Substitutions in a minibinder against a Chloroflexota DUF402 protein

The target is a DUF402 domain-containing protein from a Chloroflexota bacterium, possibly just one domain of it: MSEMVIRKLNVAGEETYRWTGRVLTRTGNSVTVEAIFTRAARLELGYITLEQGDRFIEHFFTDRWFNVYEIHAVGTDALRGWYCNITRPAQISATEVIQVDLALDVWVNVDGTSLVLDEDEFAELALSEAERGAAQNAVAELQRLAAERAWPFIRKTFNAKAPLF

The starting design is a 91-residue helical minibinder: SSPLEEIIAEDKEDAEFLINQLEKALKIVKDKNLLSSVYDKGKKVYDYLMDEYATVKAQAETPKQKQMIKEFGELLKKIKAKLDKIKALIQ

The site is mostly loops. The binder's first two helices lie along the target's C-terminal stretch from Arg155 to Phe165, and also meet patches around Ala73 to Arg80 and Asn109 to Asp111. All structures and binding effects here are computed, not observed in an experiment.

Round 1 makes Q21V and L34F. Honestly, this mutant looks like a big step backward in the prediction. In helix 1 of the binder, Gln21 lies against the target's Leu164 and hydrogen bonds to its backbone, which valine's side chain cannot do. Binder Leu34, in helix 2, only grazes target Phe165. The variant has no reliable bound model, and either substitution could be responsible.

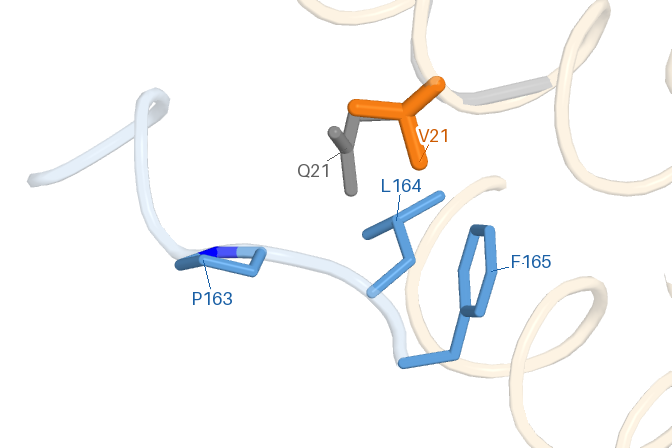
Q21V overlaid on the earlier design's pose near target Pro163, Leu164 and Phe165, with the old side chain gray, the new one orange and target residues blue. Dashes in these pictures mark polar contacts in a single prediction; a bond that most other predictions lack is treated as absent in the text.

Round 2 combines L4W and G42I. With both present, the binder's predicted hold loosens sharply. Binder Leu4, early in helix 1, rests on target Asp111, while Gly42 in helix 2 just brushes target Leu164. Both substitutions add considerable bulk, so crowding is plausible, but there is no dependable pose to check.

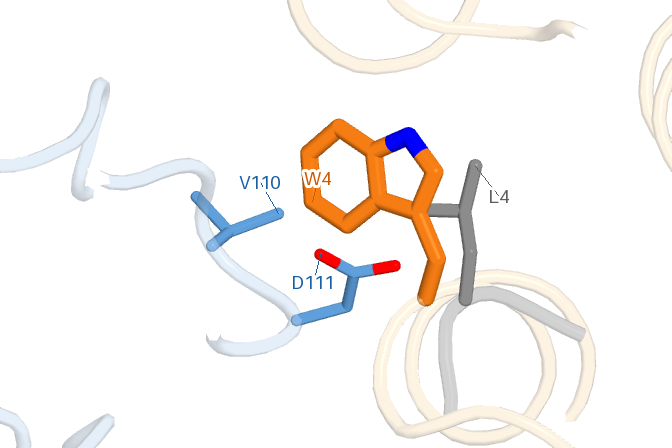
L4W overlaid on the earlier design's pose beside target Val110 and Asp111.

Round 3 turns to V29L, and predicted binding holds about level. From the loop after the binder's first helix, valine and leucine both reach target Phe165, so either seems to suit that ring. Binder Phe17 picks up target Pro163, while binder Leu22 loses target Leu164. The starting design remains the current lead.

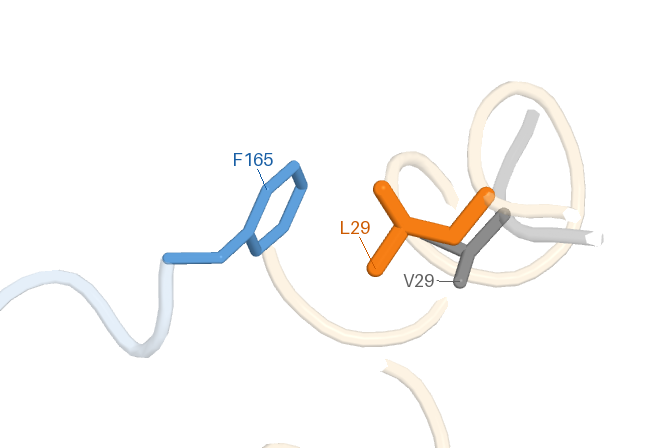
V29L next to target Phe165.

Round 4, variant Y48Q, gives a large loss of predicted affinity. Tyr48, in the binder's second helix, covers target Thr76, Ala78 and Phe158. With glutamine, no convincing complex emerges. Since this is a lone substitution, it is good evidence that a flexible amide cannot replace the broad aromatic face on this largely nonpolar patch.

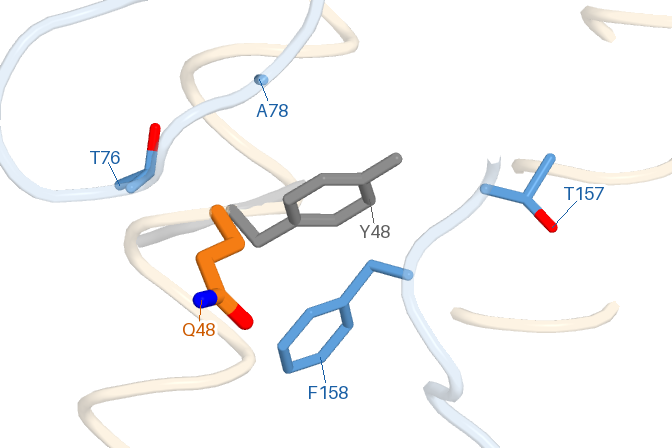
Y48Q overlaid on the earlier design's pose among target Thr76, Ala78, Thr157 and Phe158.

Round 5 pairs E52R with T55Q and, compared with the current lead, is predicted to reduce affinity greatly. In helix 2, binder Glu52 forms a salt bridge with target Arg155, and Thr55 sits against target Arg80 and Val110. Arginine would turn that attraction into repulsion, and glutamine may be too long for threonine's spot. Without a trustworthy pose, both remain guesses.

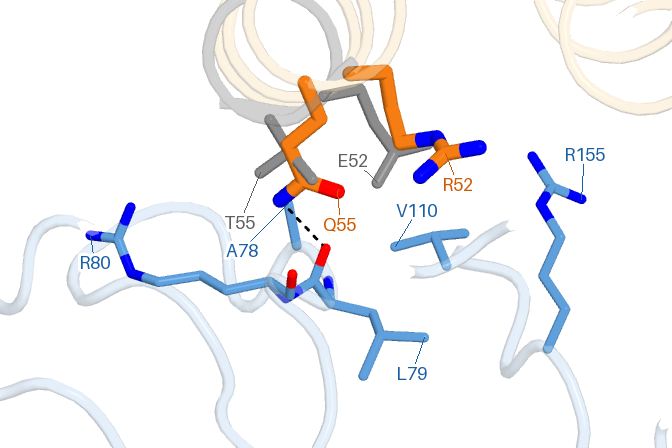
E52R and T55Q with target Ala78, Leu79, Arg80, Val110 and Arg155.

Round 6 brings I7Q and G42V, and the computed outcome is a heavy loss. Ile7 in the binder's first helix nestles against target Val110, Asp111 and Arg155. Glutamine makes that surface polar, while valine adds bulk near target Leu164. The binder cannot be placed with confidence. Both variants that enlarge its Gly42 fare badly, though each carries a second substitution.

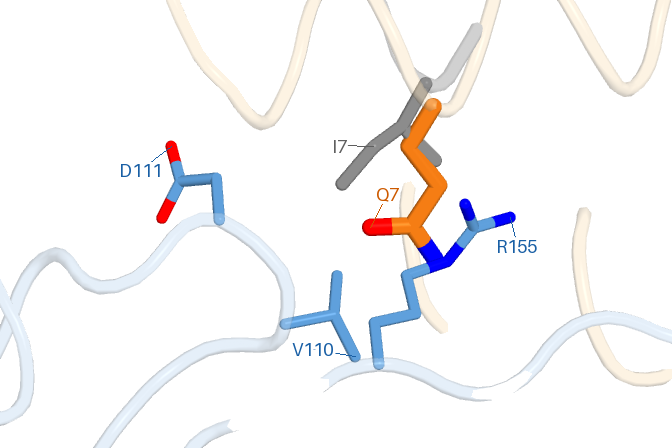
I7Q overlaid on the earlier design's pose near target Val110, Asp111 and Arg155.

Round 7 is D11E, which honestly looks like a wash for predicted binding. Binder Asp11, in helix 1, hardly reaches target Arg155, whereas the longer glutamate forms a salt bridge. That arginine already pairs with binder Glu10 and Glu52, so another partner may add little. Asp11 stays.

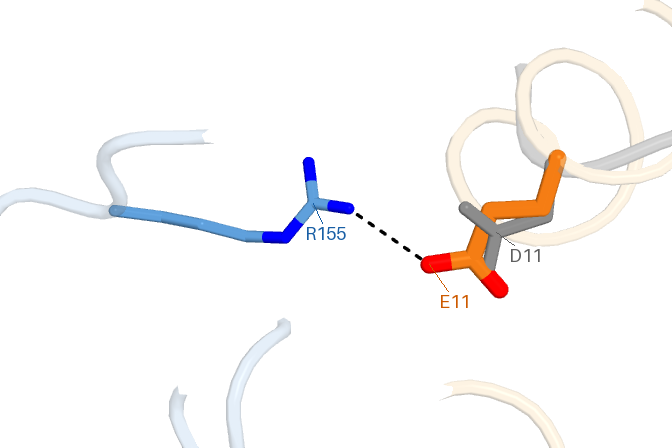
D11E beside target Arg155.

Round 8 tries L34I and E52L. Given these two, the modelled grip is far weaker. Binder residue 34 still only skims target Phe165. Binder Leu52 gives up the salt bridge to target Arg155 and makes only glancing contact with it, Ala78 and Leu79. Binder Gln59 also loses its hydrogen bonds to the backbone of target Arg80 and Val110, and binder Ile7 leaves Val110. As in round 5, losing the acid is a likely cause, though it is not isolated.

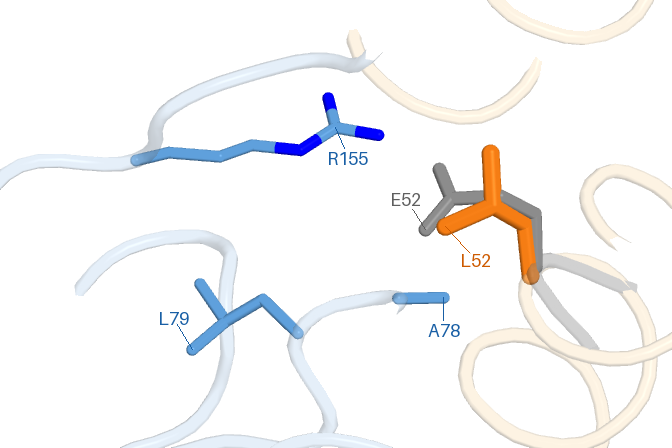
E52L near target Ala78, Leu79 and Arg155.

Round 9 concerns A58M and K77E, and predicted binding improves. Binder Ala58, in helix 2, falls almost short of target Gly46 and Tyr47. Methionine extends onto target Tyr47 and Ile48, a natural match for a long, flexible hydrophobic chain. Binder residue 77, in helix 3, has no lasting target contact either way. Methionine is the more obvious explanation, but the two are not tested separately. Both carry forward into the current lead.

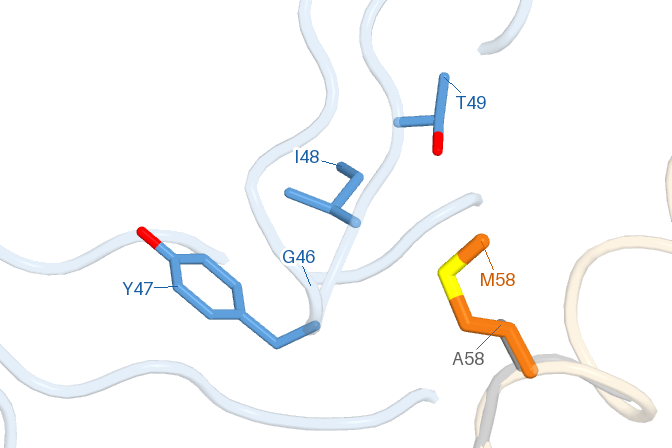
A58M alongside target Gly46, Tyr47, Ile48 and Thr49.

Round 10, variant D14A, comes out near parity in predicted affinity. Binder Asp14, in helix 1, touches target Ala160 and forms a salt bridge with Lys161, and alanine scarcely meets either. A bridge from binder Asp11 to target Arg155, present in the current lead, also goes. Meanwhile binder Phe17 and Leu18 gain target Pro163 and Leu164 respectively, perhaps compensating. The substitution is not kept in this round.

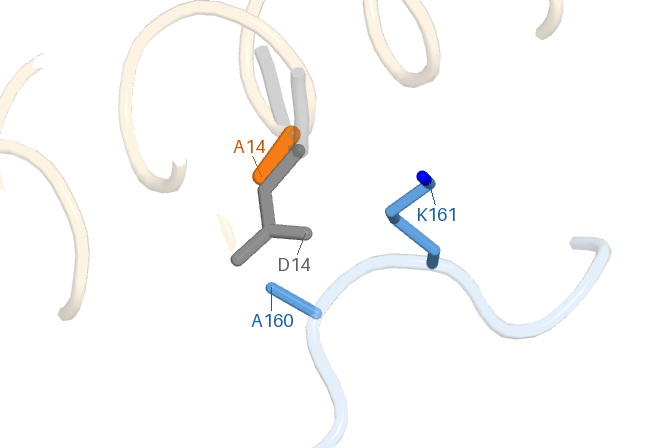
D14A next to target Ala160 and Lys161.

Round 11 introduces I7K and E10Y, which are predicted to cut affinity severely relative to the current lead. Lysine replaces the binder's hydrophobic Ile7 with a positive charge near target Arg155, and tyrosine removes binder Glu10's salt bridge to that same residue. No credible pose results, so their separate effects are unknown.

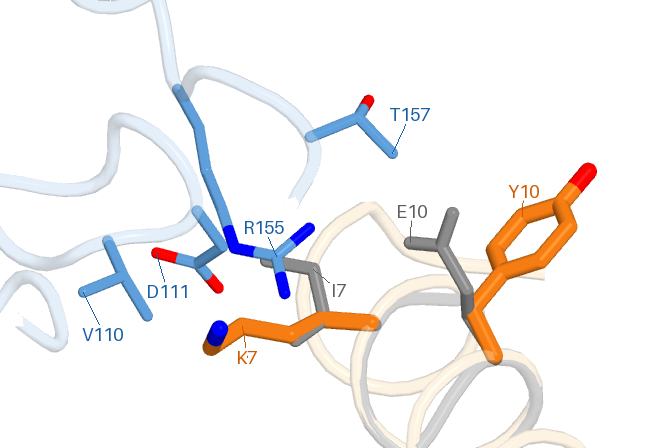
I7K and E10Y overlaid on the earlier design's pose near target Val110, Asp111, Arg155 and Thr157.

Round 12 makes K41W, and the predicted result for target engagement is a loss. Binder Lys41, in helix 2, lies against target Leu164. Tryptophan keeps that contact and adds target Ala162, and binder Val45 gains target Phe158, but binder Phe17 loses Ala162. The ring may be displacing its neighbor, although the contacts do not clearly explain the drop. Lys41 stays.

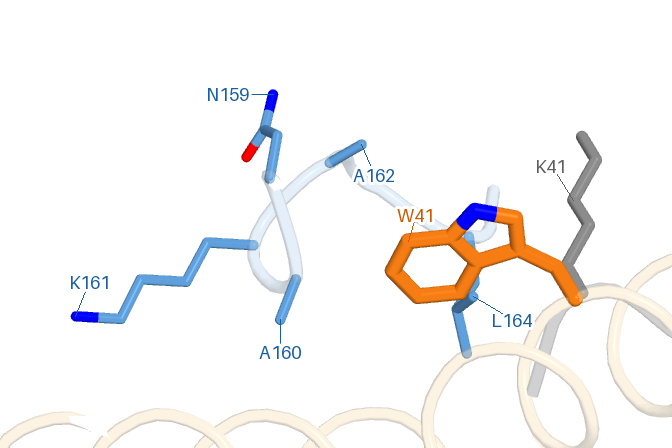
K41W along target Asn159, Ala160, Lys161, Ala162 and Leu164.

Round 13 is Q59L, and honestly it looks like an improvement in the model. In the current lead, Gln59 on the binder's second helix hydrogen bonds to target Asn109 and the backbone of Arg80 and Val110. Leucine keeps only the packing against Asn109. Binder Glu6 gains a salt bridge to target Arg149, while binder Asp51, Thr55 and Met58 lose target Ala73, Arg80 and Ile48 respectively. These contacts hardly explain a gain, though a nonpolar side chain may cost less to shield from water here. Leu59 joins the current lead.

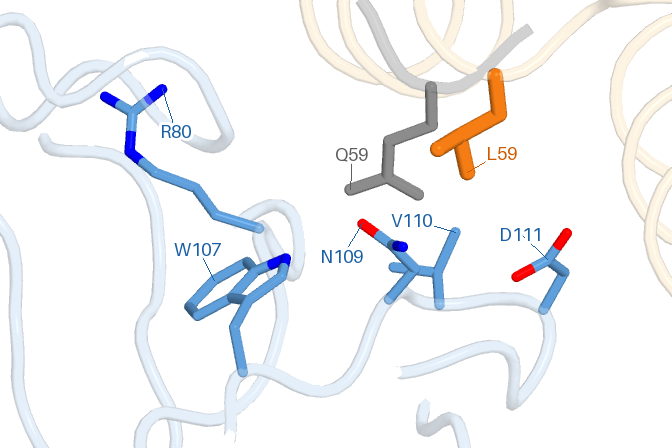
Q59L among target Arg80, Trp107, Asn109, Val110 and Asp111.

Round 14 tests K24R. With it in place, the expected hold on the target is about unchanged. Lysine and arginine both lie against target Phe165 from the binder's first helix, and their long, positively charged side chains seem interchangeable there. Lys24 stays.

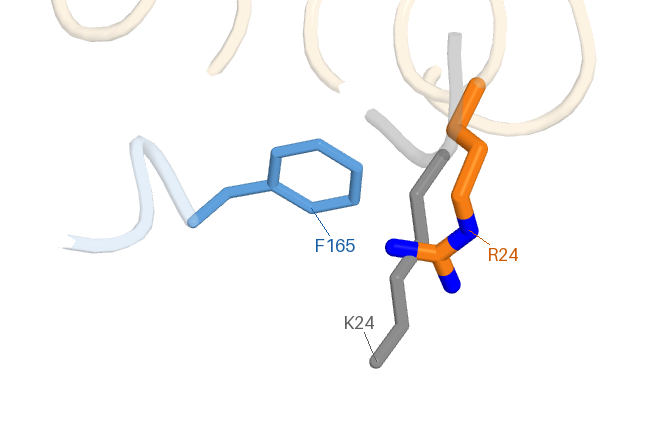
K24R beside target Phe165.

Round 15 takes up D14A and L59I, and computed binding improves. Binder Ala14 again sheds the salt bridge to target Lys161, and binder Ile59 rests on target Asn109 as leucine does. Binder Phe17, Tyr48 and Asp51 gain target Pro163, Thr76 and Ala73 respectively, suggesting a snugger seating. D14A alone is neutral in round 10, which hints at isoleucine, but the background differs, so the credit stays open. Both are kept.

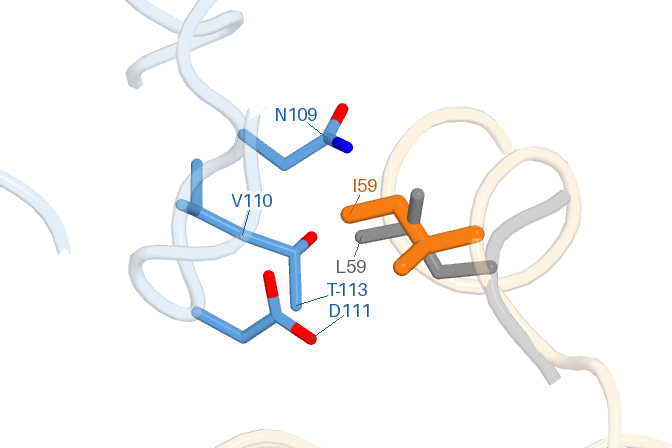
L59I near target Asn109, Val110, Asp111 and Thr113.

The best design overall carries D14A, A58M, Q59I and K77E. It has a confidently modelled interface and is predicted to bind far better than the start: SSPLEEIIAEDKEAAEFLINQLEKALKIVKDKNLLSSVYDKGKKVYDYLMDEYATVKMIAETPKQKQMIKEFGELLEKIKAKLDKIKALIQ

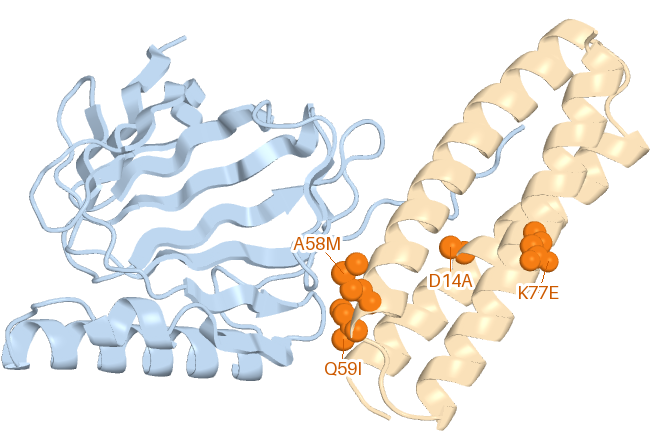
The final complex, with the target pale blue, the binder pale orange and the side chains that differ from the start as orange spheres.

So what does this target want? The predictions favor an aromatic residue at binder position 48, over target Thr76, Ala78 and Phe158, and a leucine or isoleucine at binder position 59, against target Asn109. On evidence from paired substitutions, they also favor a long hydrophobic side chain at binder 58 for target Tyr47 and Ile48, a hydrophobic one at binder 7 near target Val110, acids at binder 10 and 52 for target Arg155, and glutamine at binder 21 for the backbone of target Leu164.

Around target Phe165, conservative swaps at binder 24 and 29 are tolerated, and the acid at binder 14 appears dispensable. The predictions argue against tryptophan at binder 41 and, less certainly, against added bulk at binder 4 or 42 and positive charge facing target Arg155. An extra salt bridge or contact is not enough by itself to improve predicted binding.